# Variants of an antibody Fv against a response regulatory domain-containing protein

The target is a response regulatory domain-containing protein from Alphaproteobacteria.

Target sequence, possibly one domain of the protein: MPLSGKRILVVEDEPIIAFALEDMLLEDGADVVAVGSLEEGLDQAEAGVFDFAILDINLHGEKSYPIAFRLGSKGVRFVFASGYGDAEHPEELAHVTTLTKPYVLADIRNIAVGG

Starting Fv, with VH and VL each numbered sequentially: VH: EVQLVESGAEVKKPGSSVKVSCKASGYTFSRYQFHWVRQAPGQGLEWMGGIVPKYGDTYYAQKFQGRVTITADESTSTAYMELSSLRSEDTAVYYCARNFILAIGRLDVWGQGTTVTVSS VL: QSALTQPASVSGSLGQSVTISCTGTSSDFGIGNSFSWYQQHPGKAPNLMIRETNRASGVSNRFSGSKSGNTASLTISGLQAEDEADYYCSSFGRGTNYVFGGGTKLTVL

Backbone model:
């Protein structure tokens, strides 16, 4: 199991998409915490211990960047996820990996190999 | 433009302490982590610890736990590293380096290095 | 703190390619870890060359990075005299811990 023993935070505001992503990660052996809002994501970033995170860029019209800053400050590696038509990140974030929805398992596994 | 400027070289006696400063300029201080890496003569790089000024979090390598204190002052955009109970094997060049909070593992700007010499 | 293993030295002729290896454990190279390569010329601070497979700004495309299992590799093609330097790999992970390899001296013949 490529993600066995890894605790992963998922912040995704669409429940069906969140469940699908969680199922993919569980199939690879991960322990997953999935939340659907900026507030819940911030609570998890502050109190939780994670090896990796997947953050939807937009959460009910708000950017997930505050969650990313808290996770990054703890040394937690993360990637962003975007839907069709989302604006590109500011230039200062150009080097942060961004997945395009809908998620496929190959994309998740490729994150584990490189950056 | 983007710079980390460290304080000047120091000569110290065993058992004393040294405090090295690292002044940042050119960008928002609170968006970065600051790390200290030393290099003894003829040796490799050795991470000592770091700080995240925005949150006040500090992290220390186990080898230096109890002897190193890392602090930051956002009003002056300056990070500090203090190493106590100095020994001759602490003779090294001490570098500060920065890491953008959202791009972990990427020490993209380094100070010029501060030579600390510990001798009796 | 674990150490990453690099060869002490490598050499290559002008215009040729060399590869520098960096071997760690699964705790150094898992999904939660980021690895990087630094170049250091004598008397100067280290300079970031590559984070994972992405070159730092201004770094020549002659430099490329890769990882397979617990081994990271830095490949330098078209060797030039100025590539002669020490090269360090690093791993960064949970708790904002950096671990550096012992360094590899590259000699350009």
């Amino acid at each position: 199991m490529p993600l066995s023993g890894k605790r992963i935070l998922v912040v995704e505001d669409e429940p069906i998409i969140a469940f699908a992503l969680e199922d993919m990660l569980l199939e690879d052996g991960a322990d997953v915490v999935a939340v659907g809002s900026l507030e819940e994501g911030l609570d998890q970033a502050e109190a939780g211990v994670f090896d990796f995170a997947i953050l939807d860029i937009n959460l009910h019209g708000e950017k997930s960047y505050p969650i990313a800053f808290r996770l990054g400050s703890k040394g937690v590696r993360f990637v962003f996820a975007s839907g069709y038509g989302d604006a590109e990140h500011p230039e200062e974030l150009a080097h942060v990996t961004t997945l395009t929805k809908p998620y496929v398992l190959a994309d998740i596994r490729n994150i584990a190999v490189g950056g | 433009e983007v710079q980390l400027v460290e304080s000047g070289a120091e000569v110290k006696k065993p058992g004393s302490s040294v405090k090295v400063s690292c002044k940042a300029s050119g960008y928002t201080f609170s968006r970065y982590q600051f790390h200290w890496v030393r290099q003894a003569p003829g040796q490799g790089l050795e991470w000592m610890g770091g700080i995240v000024p925005k949150y006040g979090d500090t992290y220390y390598a186990q080898k230096f736990q109890g002897r190193v204190t890392i602090t930051a002052d956002e009003s002056t955009s300056t990070a500090y590293m203090e190493l106590s109970s100095l020994r001759s094997e602490d003779t090294a060049v001490y570098y500060c380096a920065r890491n953008f909070i959202l791009a972990i593992g990427r020490l993209d700007v380094w100070g010029q290095g501060t030579t600390v010499t510990v001798s009796s | 703190q674990s150490a990453l293993t690099q060869p002490a030295s490598v050499s290559g002729s002008l215009g040729q390619s060399v590869t520098i290896s960096c071997t760690g454990t699964s705790s150094d190279f898992g999904i939660g870890n980021s690895f990087s390569w630094y170049q250091q010329h004598p008397g100067k601070a280290p300079n970031l060359m590559i984070r994972e497979t992405n070159r730092a700004s201004g770094v020549s495309n002659r430099f490329s990075g890769s990882k397979s299992g617990n081994t990271a590799s830095l490949t330098i093609s078209g060797l030039q005299a100025e590539d002669e330097a020490d090269y360090y790999c690093s791993s960064f992970g949970r708790g904002t811990n950096y671990v550096f390899g012992g360094g590899t001296k590259l000699t350009v013949l």

All structures and binding effects described here are computed, and none has been measured.

(1) The first mutant has phenylalanine in place of VH Tyr55, a CDR-H2 residue that rests against Arg70 and Ser73 on a target helix. The binder with this mutation is predicted to outbind the starting Fv, and it becomes the template, the best design so far and the parent of the next mutant. The ring keeps both contacts and adds target Phe69, while VH Arg106 gains a hydrogen bond to target His95. Fuller packing against the helix may account for the gain.

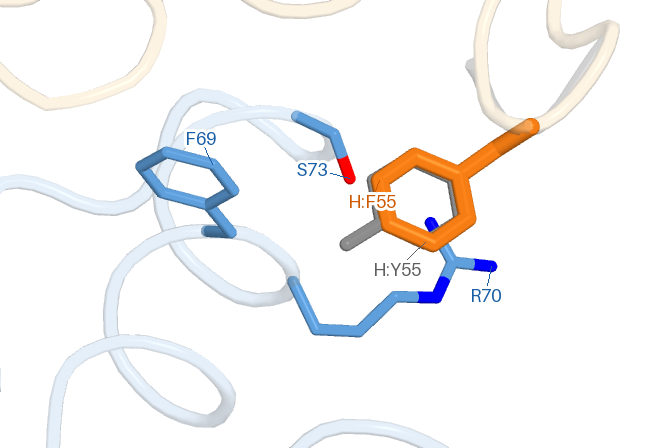
Phenylalanine in place of VH Tyr55, with the old side chain gray, the new one orange, and target Phe69, Arg70 and Ser73 blue. Only one of the repeated predictions is pictured each time, with dashes for its possible hydrogen bonds; the text goes by what most predictions agree on, which may be fewer bonds.

(2) Isoleucine in place of VH Phe55 exchanges the ring lying across target Phe69, Arg70 and Ser73 for a branched aliphatic group. Due to this mutation, the modelled interaction is severely undermined, and the template keeps phenylalanine. No reliable bound arrangement emerges, so the new contacts are unknown. Hydrophobicity alone seems insufficient here, perhaps because a broad, flat ring covers the helix surface in a way that isoleucine cannot.

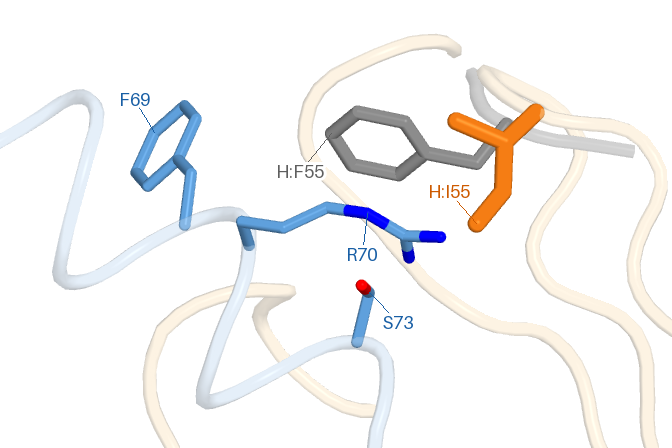
Isoleucine in place of VH Phe55, superimposed on the template's pose beside target Phe69, Arg70 and Ser73.

(3) This mutant carries serine in place of VH Asp57, whose carboxylate reaches from CDR-H2 to form a salt bridge with target Arg70. The predicted consequence is greatly weakened binding, so aspartate stays. The mutant cannot be placed on the target with confidence. Serine is short and neutral, and the loss of the charge pair is the likely cause.

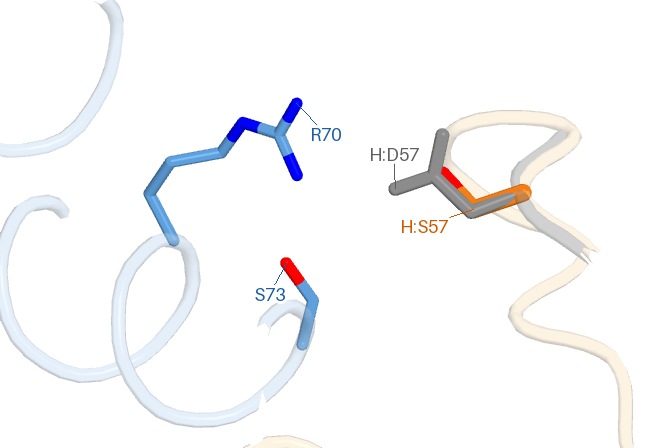
Serine in place of VH Asp57, superimposed on the template's pose beside target Arg70 and Ser73.

(4) In CDR-H1, serine is put in place of VH Arg31, which forms a salt bridge with target Glu92. The binder with serine is expected to outbind the template, and the mutation is carried forward alongside VH Phe55. The new side chain only grazes target Phe69, and elsewhere VL Glu52 comes into contact with target Gly114. The contacts do not readily explain the gain. Possibly the salt bridge fails to repay the cost of desolvating and immobilizing a long, flexible arginine.

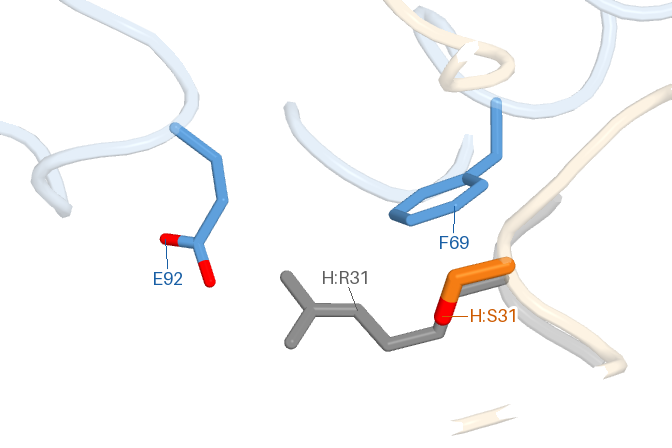
Serine in place of VH Arg31, shown with target Phe69 and Glu92.

(5) Histidine in place of VH Arg106 alters a CDR-H3 residue that leans on target His95. Due to this mutation, the computed interaction is undermined, and the template is unchanged. The histidine finds no lasting partner on the target. VL Arg51 also loses a hydrogen bond to the backbone of target His95, and VL Glu52 parts from target Gly114. In exchange, VL Ile31 meets target Ala112 and VL Asn33 gains a backbone hydrogen bond to target Arg77. The shorter side chain probably loosens the hold on the target's His95 loop by more than these additions restore.

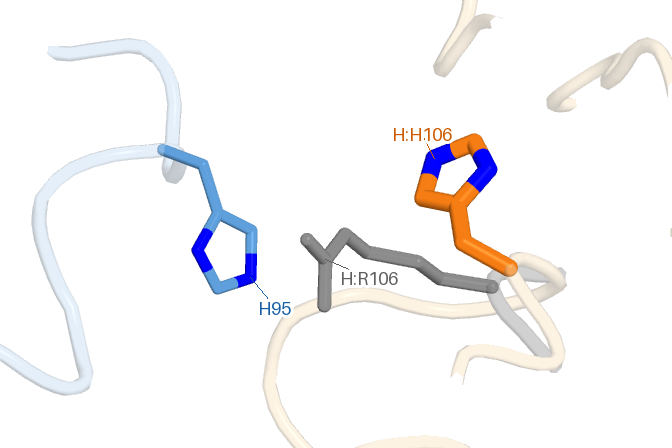
Histidine in place of VH Arg106, shown with target His95.

(6) The next mutant has arginine in place of VH Leu102, which sits in CDR-H3 among target Ala68, Phe69, Phe78 and Leu93. The modelled consequence is much weaker binding, and the mutation is dropped. There is no trustworthy structure of this complex to inspect. The four target residues form a nonpolar pocket, however, where a long, charged side chain would presumably shed its water without finding a countercharge.

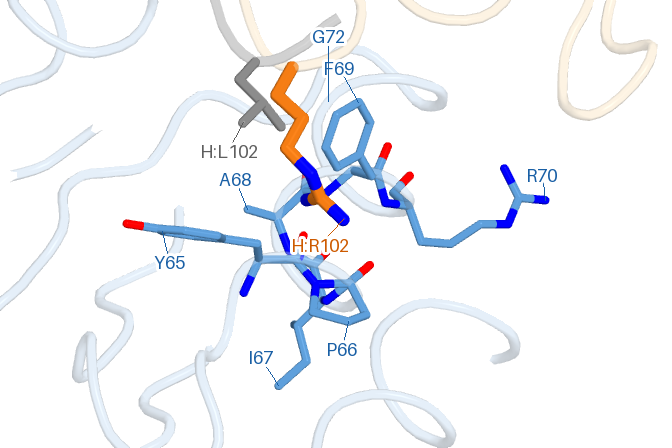
Arginine in place of VH Leu102, superimposed on the template's pose near target residues including Tyr65, Ala68, Phe69 and Gly72.

(7) In CDR-L3, isoleucine stands in place of VL Arg94. The arginine lies along target Val49, Phe50 and Asp51, forming a hydrogen bond to the Phe50 backbone and a salt bridge with Asp51, and its main chain bonds to that of target Gly75. The binder with isoleucine is predicted to underperform the template, which is retained. Of this residue's contacts, only the main-chain hydrogen bond survives. Elsewhere VL Ile31 picks up target Ala112 and VL Glu52 loses target Gly114. Isoleucine appears to lack both the reach and the polar groups needed to engage the target loop around Asp51.

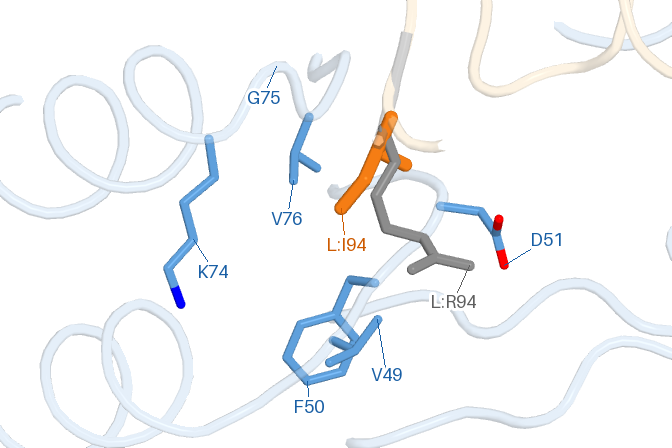
Isoleucine in place of VL Arg94, shown with target Val49, Phe50, Asp51, Lys74, Gly75 and Val76.

(8) Proline in place of VH Leu102 presents a cyclic residue to the pocket that leucine occupies between target Ala68, Phe69, Phe78 and Leu93. Due to this mutation, the predicted interaction is strongly reinforced, and proline joins VH Ser31 and Phe55 in the template. It touches the same four residues, and VH Tyr59 gains a hydrogen bond to the backbone of target Gly75. Such similar contacts hardly explain so large an effect. A plausible inference is that proline, by restricting backbone rotation, holds CDR-H3 in a suitable shape while still supplying a nonpolar surface.

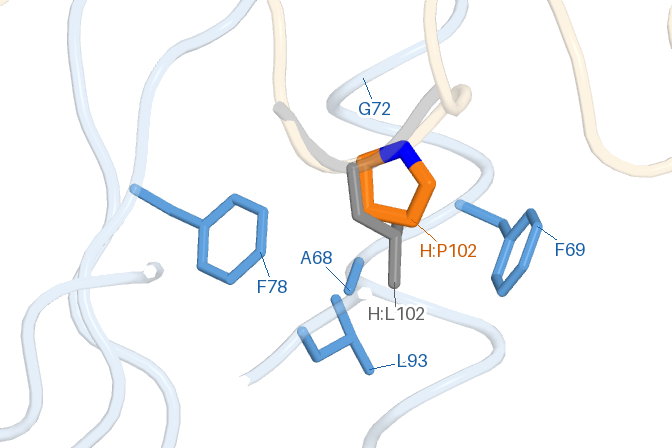
Proline in place of VH Leu102, shown with target Ala68, Phe69, Gly72, Phe78 and Leu93.

(9) One position earlier in CDR-H3, leucine is put in place of VH Ile101, which fits against target Phe69, Gly72 and Ser73. The computed consequence is sharply weakened binding, and isoleucine remains. The mutant's position on the target is too uncertain for contacts to be assigned. Because the two residues are isomers, shape is the probable issue: moving the branch from the beta to the gamma carbon may spoil a close fit to the helix or alter the loop's conformation.

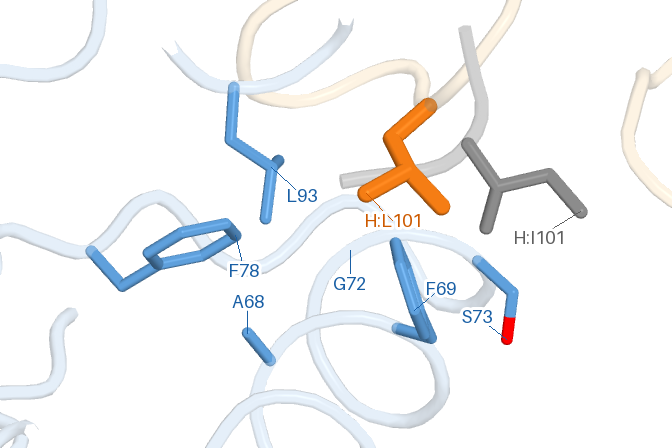
Leucine in place of VH Ile101, shown with target Ala68, Phe69, Gly72, Ser73, Phe78 and Leu93.

(10) This mutant has lysine in place of VL Arg51, a framework residue in contact with target His95. The binder with lysine roughly matches the template in predicted binding, and the mutation is not adopted. Lysine donates a hydrogen bond to the backbone of the same histidine. Either long, basic side chain seems able to serve this part of the interface.

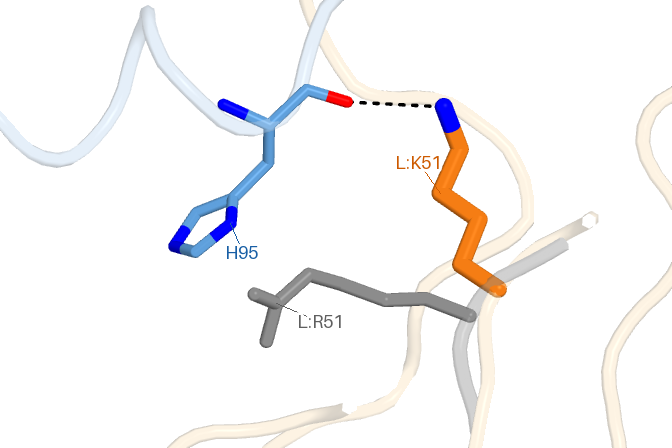
Lysine in place of VL Arg51, shown with target His95.

(11) Tryptophan in place of VH Asp57 changes a residue that now makes a hydrogen bond to target Ser73 as well as its salt bridge with target Arg70. Due to this mutation, the modelled interaction is badly undermined, and the template stands. The indole lies against both residues but reproduces neither polar bond. VH Tyr59 also loses its bond to target Gly75, and VH Pro102 no longer reaches target Ala68. Since a small and a large neutral replacement both fare poorly, the carboxylate itself is probably what matters.

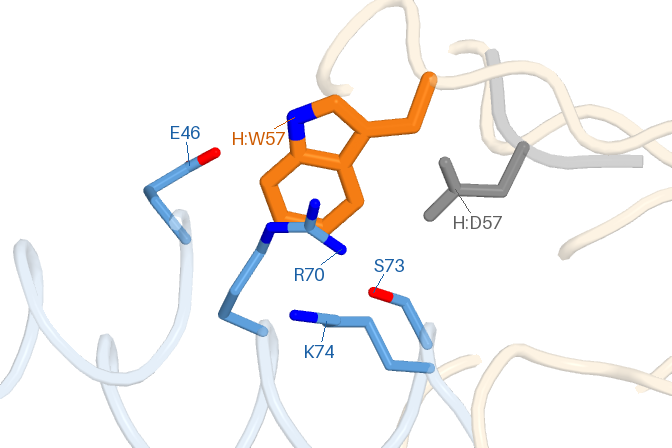
Tryptophan in place of VH Asp57, shown with target Glu46, Arg70, Ser73 and Lys74.

(12) Tyrosine in place of VH Phe55 returns the hydroxyl to the ring that covers target Phe69, Arg70 and Ser73. The expected consequence is essentially preserved binding, and the template keeps phenylalanine. Tyrosine now touches all three residues, and VL Asn54 gains a hydrogen bond to the backbone of target His95. Phenylalanine's earlier advantage therefore seems to depend on context. With VH Ser31 and Pro102 present, either ring reaches target Phe69, which may matter more than the hydroxyl.

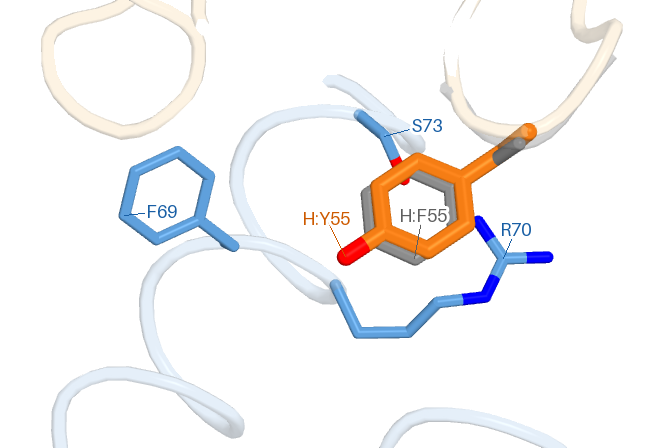
Tyrosine in place of VH Phe55, shown with target Phe69, Arg70 and Ser73.

(13) Here isoleucine stands in place of VH Pro102, the occupant of the pocket lined by target Ala68, Phe69, Phe78 and Leu93. The binder with isoleucine is computed to underperform the template by a wide margin, so proline is kept. Isoleucine touches all four residues and extends to target Phe80 and Val96, so a shortage of contacts is not the explanation. Leucine and isoleucine both rank far below proline, which suggests that its compact shape or backbone constraint is worth more than added nonpolar bulk.

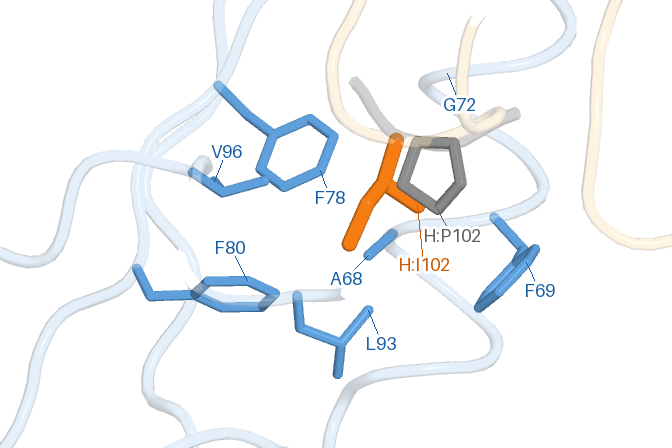
Isoleucine in place of VH Pro102, shown with target Ala68, Phe69, Gly72, Phe78, Phe80, Leu93 and Val96.

(14) In CDR-L1, tyrosine is put in place of VL Phe29, which has no persistent contact with the target. With this mutation, the predicted interaction is largely undisturbed, and the template stays as it is. The tyrosine just brushes target Val113, a contact apparently too marginal to matter.

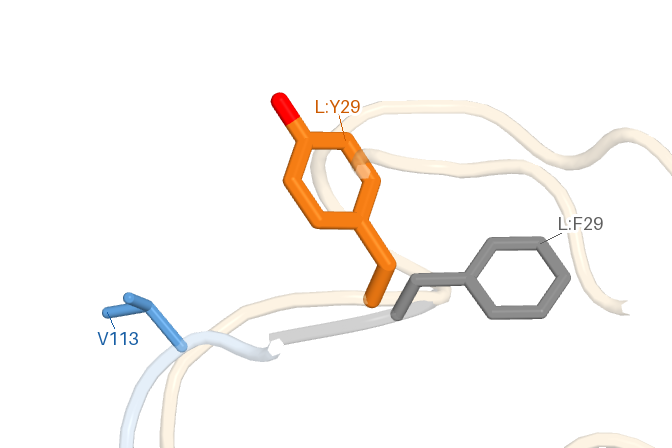
Tyrosine in place of VL Phe29, shown with target Val113.

The best design of the series is mutant 8, with serine in place of VH Arg31, phenylalanine in place of VH Tyr55 and proline in place of VH Leu102. It is predicted to bind far better than the starting Fv, and its interface is modelled with confidence.

Its sequence is: VH: EVQLVESGAEVKKPGSSVKVSCKASGYTFSSYQFHWVRQAPGQGLEWMGGIVPKFGDTYYAQKFQGRVTITADESTSTAYMELSSLRSEDTAVYYCARNFIPAIGRLDVWGQGTTVTVSS VL: QSALTQPASVSGSLGQSVTISCTGTSSDFGIGNSFSWYQQHPGKAPNLMIRETNRASGVSNRFSGSKSGNTASLTISGLQAEDEADYYCSSFGRGTNYVFGGGTKLTVL

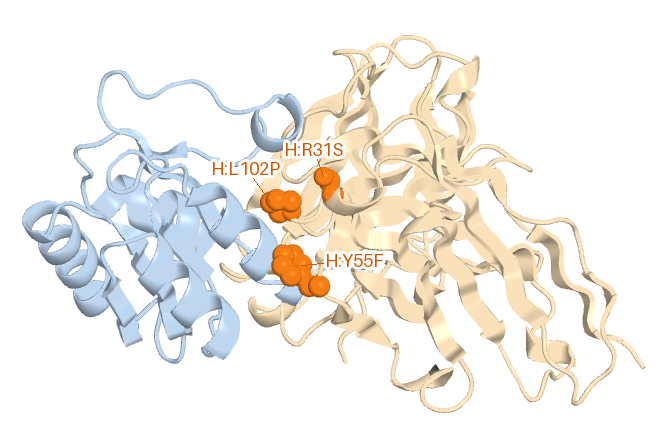
The whole final complex, with the target pale blue, the binder pale orange and the side chains that differ from the start as orange spheres.

The predictions favor a binder that fits closely around the target helix bearing Ala68 to Ser73. In CDR-H3, this means proline at VH 102 for the nonpolar pocket and isoleucine at VH 101 against the helix. In CDR-H2, it means an aromatic ring at VH 55, either phenylalanine or tyrosine in the final setting, and aspartate at VH 57 to pair with target Arg70 and Ser73. Hydrogen bonds from VH Gln33 and Tyr59 to the target backbone, packing by VH Phe100, VH Ile104 and VL Ile31, and a salt bridge from VL Glu52 to target Arg77 surround this core, although no mutant tests them.

Around the core, the predicted preferences vary by site. Serine is favored over arginine at VH 31, while VL 51 accepts arginine or lysine and VL 29 accepts phenylalanine or tyrosine. Arginine is favored over histidine at VH 106 and over isoleucine at VL 94, though the final model shows neither the former's contact with target His95 nor the latter's salt bridge with target Asp51. The changes most strongly disfavored are a charged or bulkier aliphatic residue at VH 102, shifted branching at VH 101, loss of the ring at VH 55 and loss of the carboxylate at VH 57.